Mutating a nanobody against Immunity protein 53

The target was Immunity protein 53 from Bacillota, possibly a single domain of it: MSLVKWLAGWYKKNCNDNCEHCYGVKITTVDNPGWSIKIDLTGTGFEQKTFETVYLDRSDNNWIRCLVNDNIFKGFGGPENLEEILEIFKEWVTDLSKKEEFKSPCSKYEF

The starting nanobody, numbered sequentially rather than by an antibody scheme: EVQLVESGGGLVQTGGSLRLSCTASGSTIREMRLGWYRQVPGTQYELVAGINIVGNTTYEDSVKGRFTISRDNAKNTLYLQMNSLKPEDTGMYYCAGHRLLGSSSSWGQGTQVTVSS

Predicted structure:
Amino acid sequence: MSLVKWLAGWYKKNCNDNCEHCYGVKITTVDNPGWSIKIDLTGTGFEQKTFETVYLDRSDNNWIRCLVNDNIFKGFGGPENLEEILEIFKEWVTDLSKKEEFKSPCSKYEF
Amino acid sequence: EVQLVESGGGLVQTGGSLRLSCTASGSTIREMRLGWYRQVPGTQYELVAGINIVGNTTYEDSVKGRFTISRDNAKNTLYLQMNSLKPEDTGMYYCAGHRLLGSSSSWGQGTQVTVSS
Repeated sequence: MSLVKWLAGWYKKNCNDNCEHCYGVKITTVDNPGWSIKIDLTGTGFEQKTFETVYLDRSDNNWIRCLVNDNIFKGFGGPENLEEILEIFKEWVTDLSKKEEFKSPCSKYEF
Repeated sequence: EVQLVESGGGLVQTGGSLRLSCTASGSTIREMRLGWYRQVPGTQYELVAGINIVGNTTYEDSVKGRFTISRDNAKNTLYLQMNSLKPEDTGMYYCAGHRLLGSSSSWGQGTQVTVSS
């Protein structure tokens, strides 16, 4: 499933009728250049879920800062980082009790 | 490439505790989905505990309340605190993970945990 199709589905599932202050999903560009993603969490059930802040500085074009406060997921990054910011959001809202993506070590040398 | 090295295994009596460590090199663990797996030889690997890049955790039902996964990003090290150990916890324990959007998994060599009665 493409990440865009996934995000649309997440929004559809989590949009509710009591969302008087719901800002939805905002994806914008910023001057330095890069991306700003804000996703309103009000009424979604994720308001109390732990989010460890992500700070990754790799280069001028490749950096990530993601946090949650005020019931909003806020993702910022360089021009190369749109997909990665959205994948971090998906990682956070996806139930880890489902089978992990880790492959068995039978792909390791000399196992 | 990411290399993962486990330590802290050993022989312990039923009811005892061990702390496993997994130190990474070649990448930072804060970019990785990470987990502890265990295997008795001749069986399938099972996920014991996992932690994602934003700190959410999951546990196998039989270890909930006894085991705790954690990480120290400054030391680039993943931990498994194992309390109230049972003989059924005996096995080879592996640290494994991959970077978000990465194409391949990295696995350690394993550390043996043996719980005696």

All structures and binding changes here are computational predictions, not experimental observations.

The first mutant, S105D in CDR3, had lower predicted affinity than the starting design, which remained the incumbent. Serine and aspartate both only grazed the target's Lys103, so the added charge found no salt bridge. Elsewhere, the binder's Asn56 lost a hydrogen bond to the backbone of target Thr50, but other contacts appeared, leaving no clear cause.

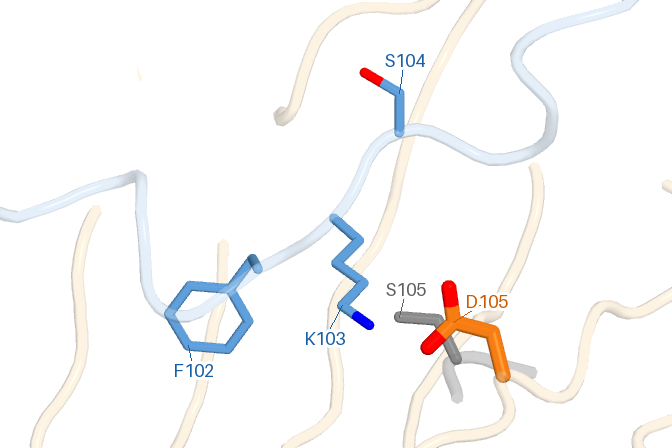
S105D near target Phe102, Lys103 and Ser104, with the old side chain in gray, the new one in orange and target residues in blue. These views use one predicted model apiece and draw its polar contacts as dashes; the text goes by what most predictions agree on, which may be fewer bonds.

V54P and T58V, both in CDR2, raised predicted affinity, and this mutant became the incumbent. Pro54 kept the valine's packing against target Phe51 and Trp92 and its backbone hydrogen bond with Glu52, while also reaching Glu91. Val58 lay against target Leu96 as the threonine had. The pose shifted, and binder Asn56 now hydrogen-bonded to the backbone of target Glu91 and Trp92. Proline may have stiffened the loop, and valine plausibly suited a leucine neighbor, but the pair shared the credit.

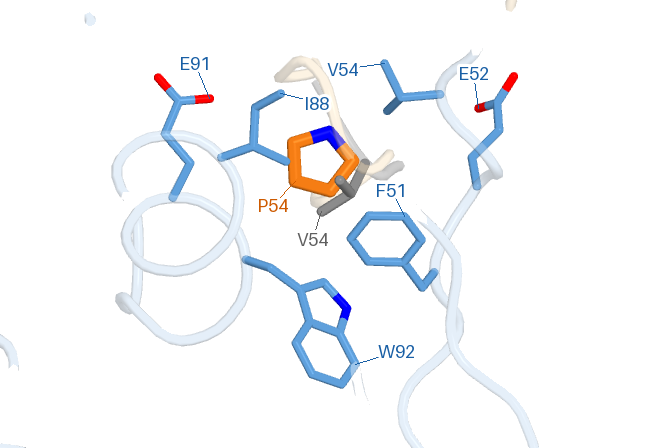
V54P among target Phe51, Glu52, Glu91 and Trp92.

With M32Y in CDR1 and T57I in CDR2, predicted affinity was much higher, and both were carried forward. Neither position made steady contact with the target before or after. Binder Leu100 gained packing against target Glu84, while binder Glu31 drew close to that same like-charged residue. These contacts did not explain so large a gain; an indirect effect on loop shape was possible.

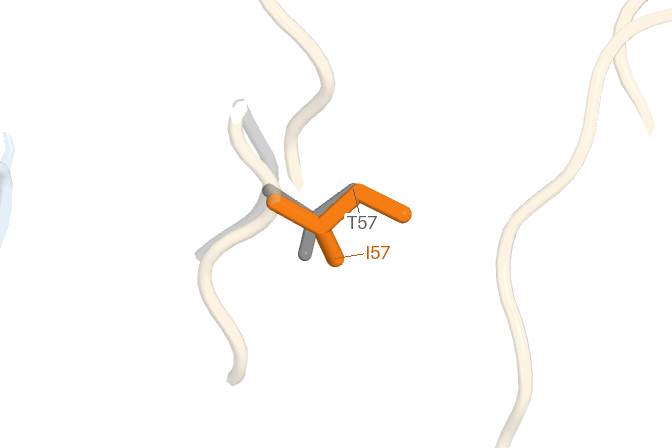
T57I, with no target residue close enough to draw.

Combining P54Y and N56K in CDR2 gave much lower predicted affinity than the incumbent. Tyr54 kept the proline's contacts and added hydrogen bonds to the backbone of target Glu91 and Trp92. Asn56 had made such bonds itself, along with one to target Lys49 and packing on Trp92 and Leu96. Lys56 instead reached the Leu96 backbone and formed a salt bridge with target Glu101, and the pose moved. The larger side chains may have disrupted a close fit in this loop.

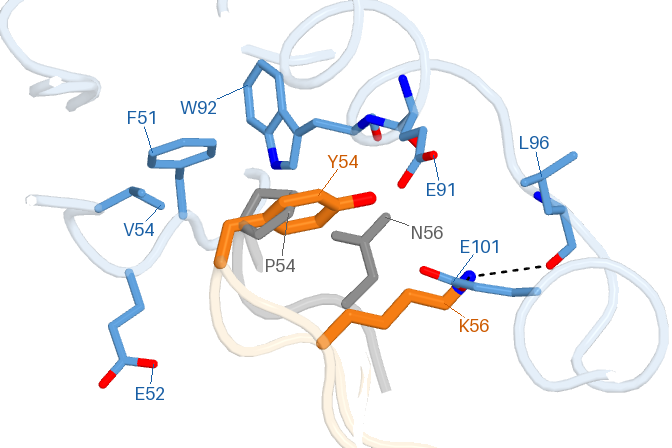
P54Y and N56K with target Phe51, Glu52, Glu91, Trp92, Leu96 and Glu101.

Predicted affinity dropped with L100Y in CDR3. Leucine had lain along a target helix, touching Glu84, Glu87, Ile88 and Glu91. Tyrosine kept only Glu84 and Glu87, and the binder's neighboring Leu101 lost its contact with Glu87. A branched aliphatic side chain seemed to fit around the hydrophobic Ile88 better than a flat ring did.

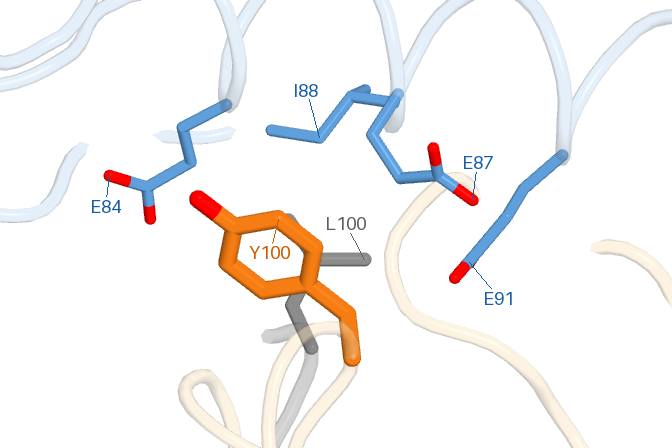
L100Y beside target Glu84, Glu87, Ile88 and Glu91.

The mutant carrying E31L in CDR1 and G50W in CDR2 came out lower in predicted affinity. Leu31 still touched target Leu56 and removed the like-charge approach to Glu84, but it gave up the salt bridge with Arg58. Trp50 packed against target Leu96 and Phe102, where glycine had only brushed Phe102, while binder Leu100 lost contact with Glu91. The missing salt bridge, the added bulk or both could have been responsible.

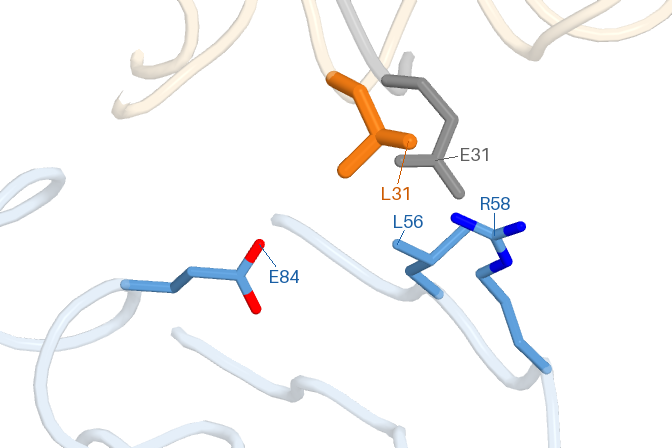
E31L near target Leu56, Arg58 and Glu84.

Y32F in CDR1 left predicted affinity about the same, and the incumbent stayed. Neither ring made steady contact with the target, so the tyrosine hydroxyl appeared dispensable.

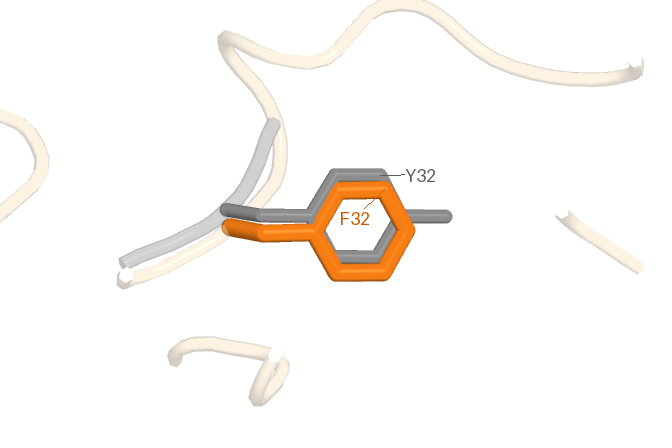
Y32F, with no target residue near enough to be shown.

Pairing R30K in CDR1 with N56S in CDR2 lowered predicted affinity. Arg30 had packed on target Glu52 and hydrogen-bonded to the backbone of Glu52 and Thr53; lysine moved over to the Tyr55 backbone and Leu56. Ser56 kept the bond to target Lys49 but lost the asparagine's hold on Glu91, Trp92 and Leu96. Both swaps looked conservative, yet guanidinium and amide groups offer hydrogen-bonding geometries that these replacements probably could not reproduce.

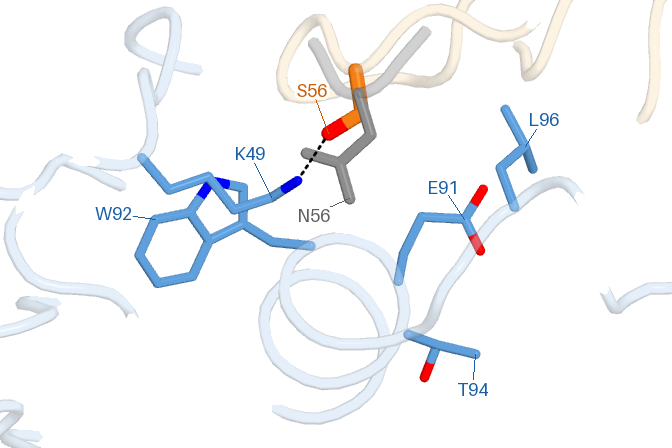
N56S with target Lys49, Glu91, Trp92 and Leu96.

On its own, P54N in CDR2 made predicted affinity much lower. Asparagine retained the contacts with target Phe51 and Trp92 and the backbone bond with Glu52, losing only the packing on Glu91. That small change hardly accounted for the drop. More likely, a polar amide sat poorly against the aromatic rings, or the loop missed proline's rigidity.

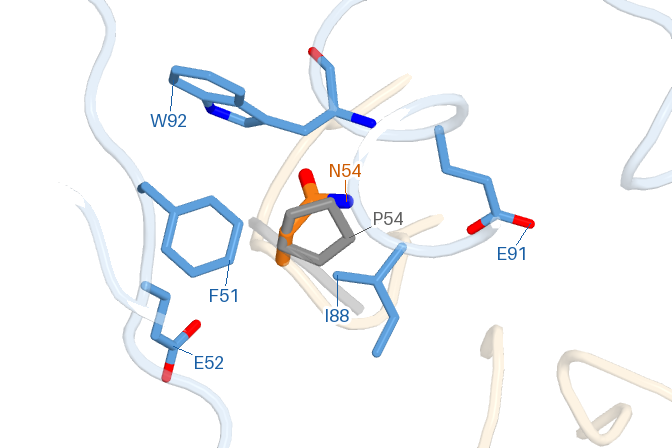
P54N next to target Phe51, Glu52, Glu91 and Trp92.

Y32F returned alongside V58D in CDR2, and predicted affinity was essentially unchanged, so neither was kept. Position 32 again had no steady contact. Val58 had touched target Leu96, Lys99 and Phe102, whereas aspartate touched Leu96 and Ser97. Since Y32F alone had been neutral, position 58 apparently tolerated a small charged residue.

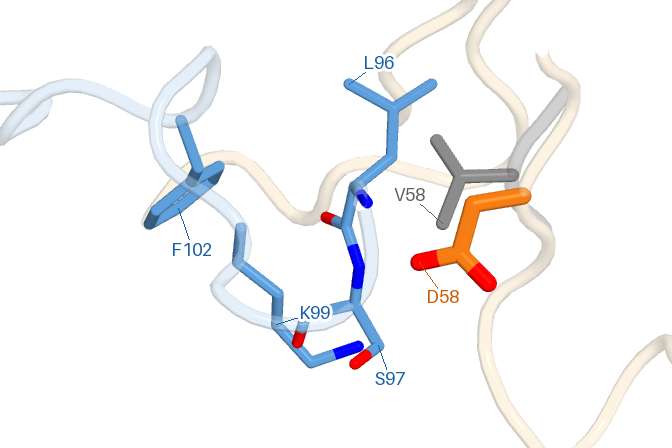
V58D near target Leu96, Ser97, Lys99 and Phe102.

R33L in CDR1 gave higher predicted affinity and produced a new incumbent. Arginine had formed a salt bridge with target Glu91 and packed on Glu91, Glu101 and Phe102; leucine simply rested against Lys99. Meanwhile, the binder's framework gained contacts: Tyr45 met target Lys108, and Leu47 packed on Lys103 and made a backbone hydrogen bond with it. The shorter, neutral side chain may have let this lysine-rich stretch settle against the framework, outweighing the lost salt bridge.

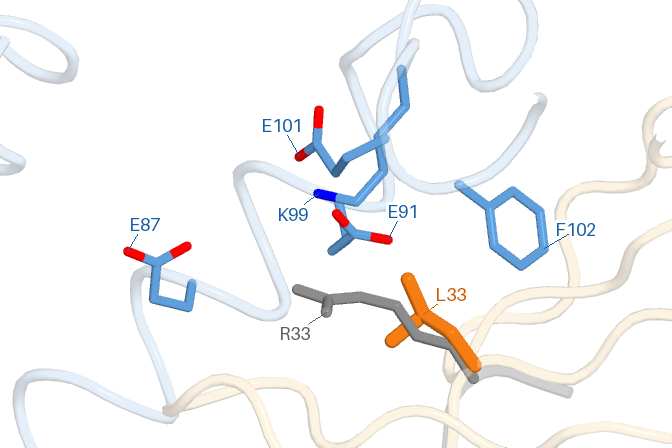
R33L with target Glu91, Lys99, Glu101 and Phe102.

Predicted affinity was far lower for G50V in CDR2 together with L101K in CDR3. Gly50 had been just within reach of target Leu96 and Phe102, and Leu101 had lain against Glu83, Glu84 and Glu87. Lysine might have seemed a natural partner for those acids, but the mutant had no reliable docked arrangement, so its contacts could not be interpreted.

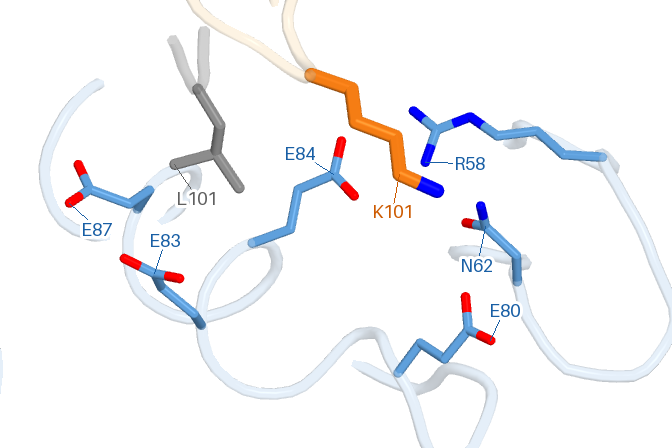
L101K laid onto the earlier design's pose, near target Glu83, Glu84 and Glu87.

L33F in CDR1 brought predicted affinity down. Phenylalanine touched target Leu96 instead of Lys99. In the binder's framework, Tyr37 lost its hydrogen bond to the backbone of target Phe102, and Tyr45 and Tyr94 lost their packing on Lys108. Like arginine, the ring may have been too large for the framework to sit snugly on the target.

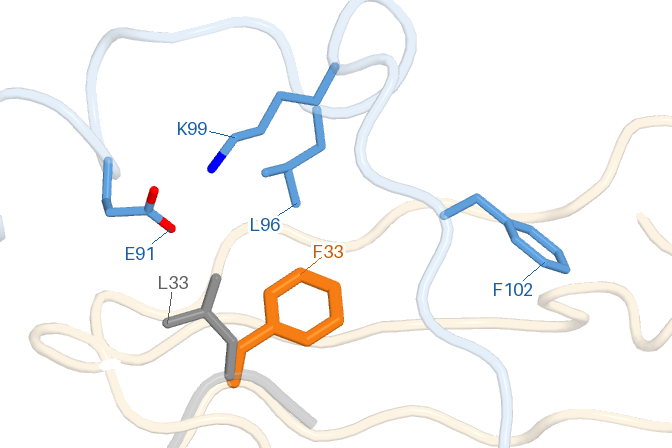
L33F among target Glu91, Leu96, Lys99 and Phe102.

L33R and P54V restored the starting residues at those CDR1 and CDR2 positions, and predicted affinity fell sharply. Arg33 formed salt bridges with target Glu87 and Glu91, but binder Leu47 lost its hold on Lys103. Val54 kept the contacts with target Phe51, Glu52 and Trp92 but no longer reached Glu91. Undoing R33L probably explained part of the loss, and its size suggested that proline mattered too.

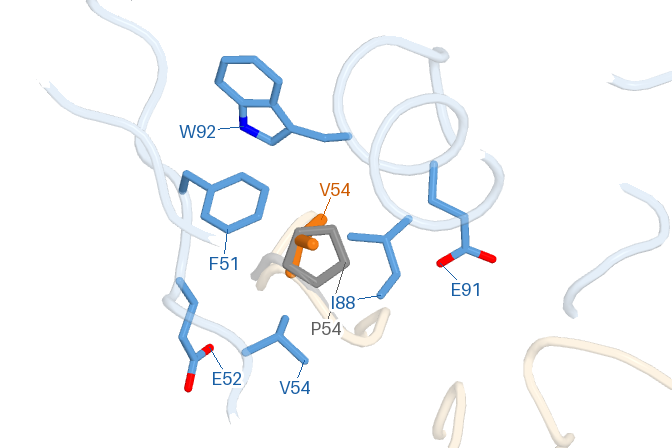
P54V beside target Phe51, Glu52, Glu91 and Trp92.

For N56A in CDR2 with S105N in CDR3, predicted affinity was much lower. Alanine could not make the asparagine's hydrogen bonds to the backbone of target Glu91 and Trp92, and it only skimmed Lys49 and Leu96. Ser105 had by now been packing against target Phe111, whereas Asn105 merely grazed Lys108. Every replacement of Asn56 had lost those backbone bonds, which hinted that they mattered, although each came with a second mutation.

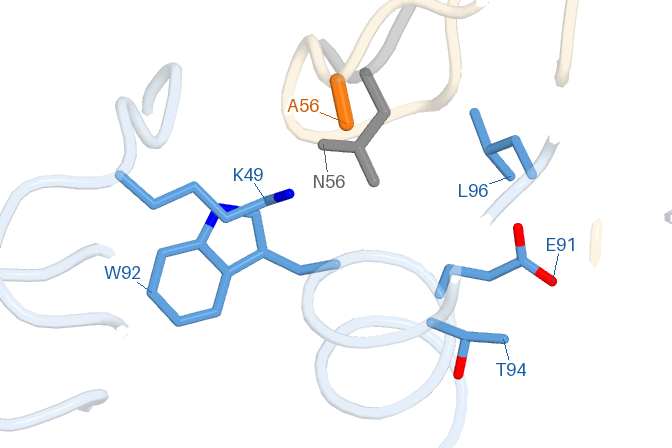
N56A with target Lys49, Glu91, Trp92 and Leu96.

V58L in CDR2 plus S105R in CDR3 lowered predicted affinity greatly. Val58 had sat against target Leu96 and Ser97, and Ser105 against Phe111. Both replacements were larger, so crowding was conceivable, but no dependable pose emerged and the cause stayed unresolved.

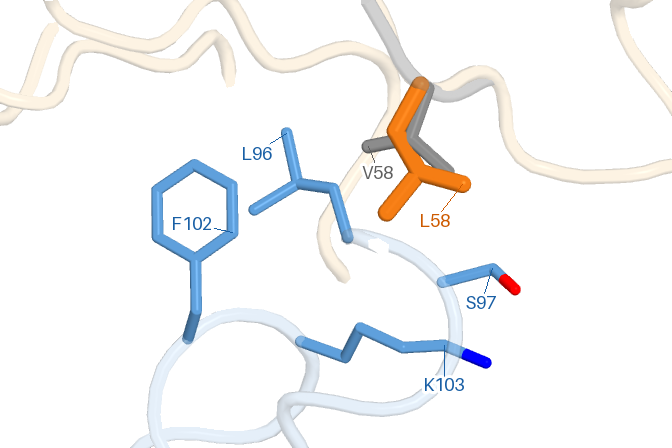
V58L superimposed on the earlier design's pose, near target Leu96, Ser97, Phe102 and Lys103.

I51V in CDR2 and L101R in CDR3 made no appreciable difference to predicted affinity, and the incumbent was retained. Either residue at position 51 only brushed target Phe102. Arg101 kept the leucine's packing on target Glu83, Glu84 and Glu87 and added salt bridges with Glu83 and Glu87. Exposed salt bridges often barely repay the cost of shedding water, which may have applied here. A positive charge was evidently tolerable, casting some suspicion on G50V in the earlier pair with L101K.

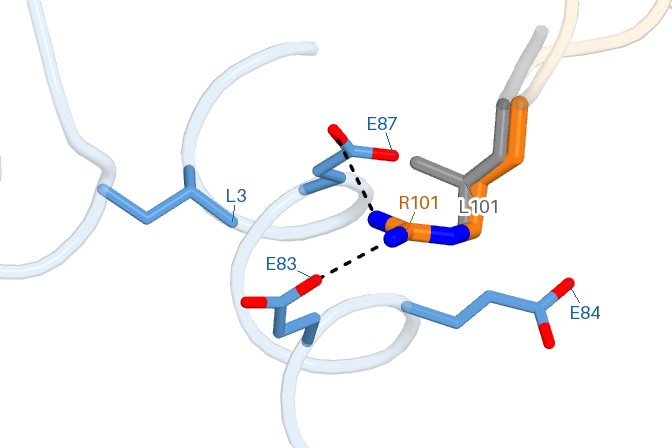
L101R against target Glu83, Glu84 and Glu87.

The best design overall was the incumbent established by R33L. It carried M32Y, R33L, V54P, T57I and T58V, with a confidently modelled interface and much higher predicted affinity than the start.

Its sequence was: EVQLVESGGGLVQTGGSLRLSCTASGSTIREYLLGWYRQVPGTQYELVAGINIPGNIVYEDSVKGRFTISRDNAKNTLYLQMNSLKPEDTGMYYCAGHRLLGSSSSWGQGTQVTVSS

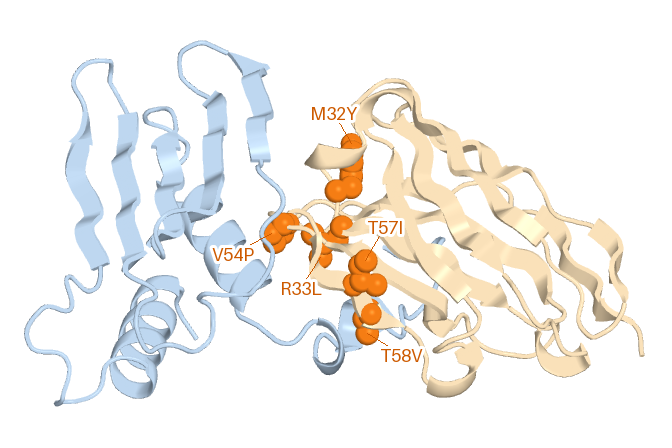
The whole final complex, with the target in pale blue, the binder in pale orange and side chains that differ from the start as orange spheres.

Against this target, the predictions favored a compact CDR2, with proline at binder position 54 against target Phe51 and Trp92 and, less certainly, asparagine at 56 to bond with the backbone of Glu91 and Trp92. They favored leucine at binder position 100 over target Ile88, and leucine at 33, which went with framework contacts from Tyr37, Tyr45, Leu47 and Tyr94 along the target's Phe102 to Lys108 stretch. Tyr32 and Ile57 arrived together with a large predicted gain despite making no steady contact, so both were worth keeping, though phenylalanine served equally at 32. The binder's Arg30, facing target Glu52, Glu31, facing Arg58, and the small Gly50 also looked safest left alone, on the evidence of paired mutations only. Positions 58 and 101 appeared more forgiving, accepting aspartate and arginine respectively.

The predictions disfavored asparagine at binder position 54, arginine or phenylalanine at 33, tyrosine at 100 and aspartate in place of Ser105. Although the target presented many glutamates, no mutant that added salt bridges to them raised predicted affinity, so close fit appeared to count for more than matching charge.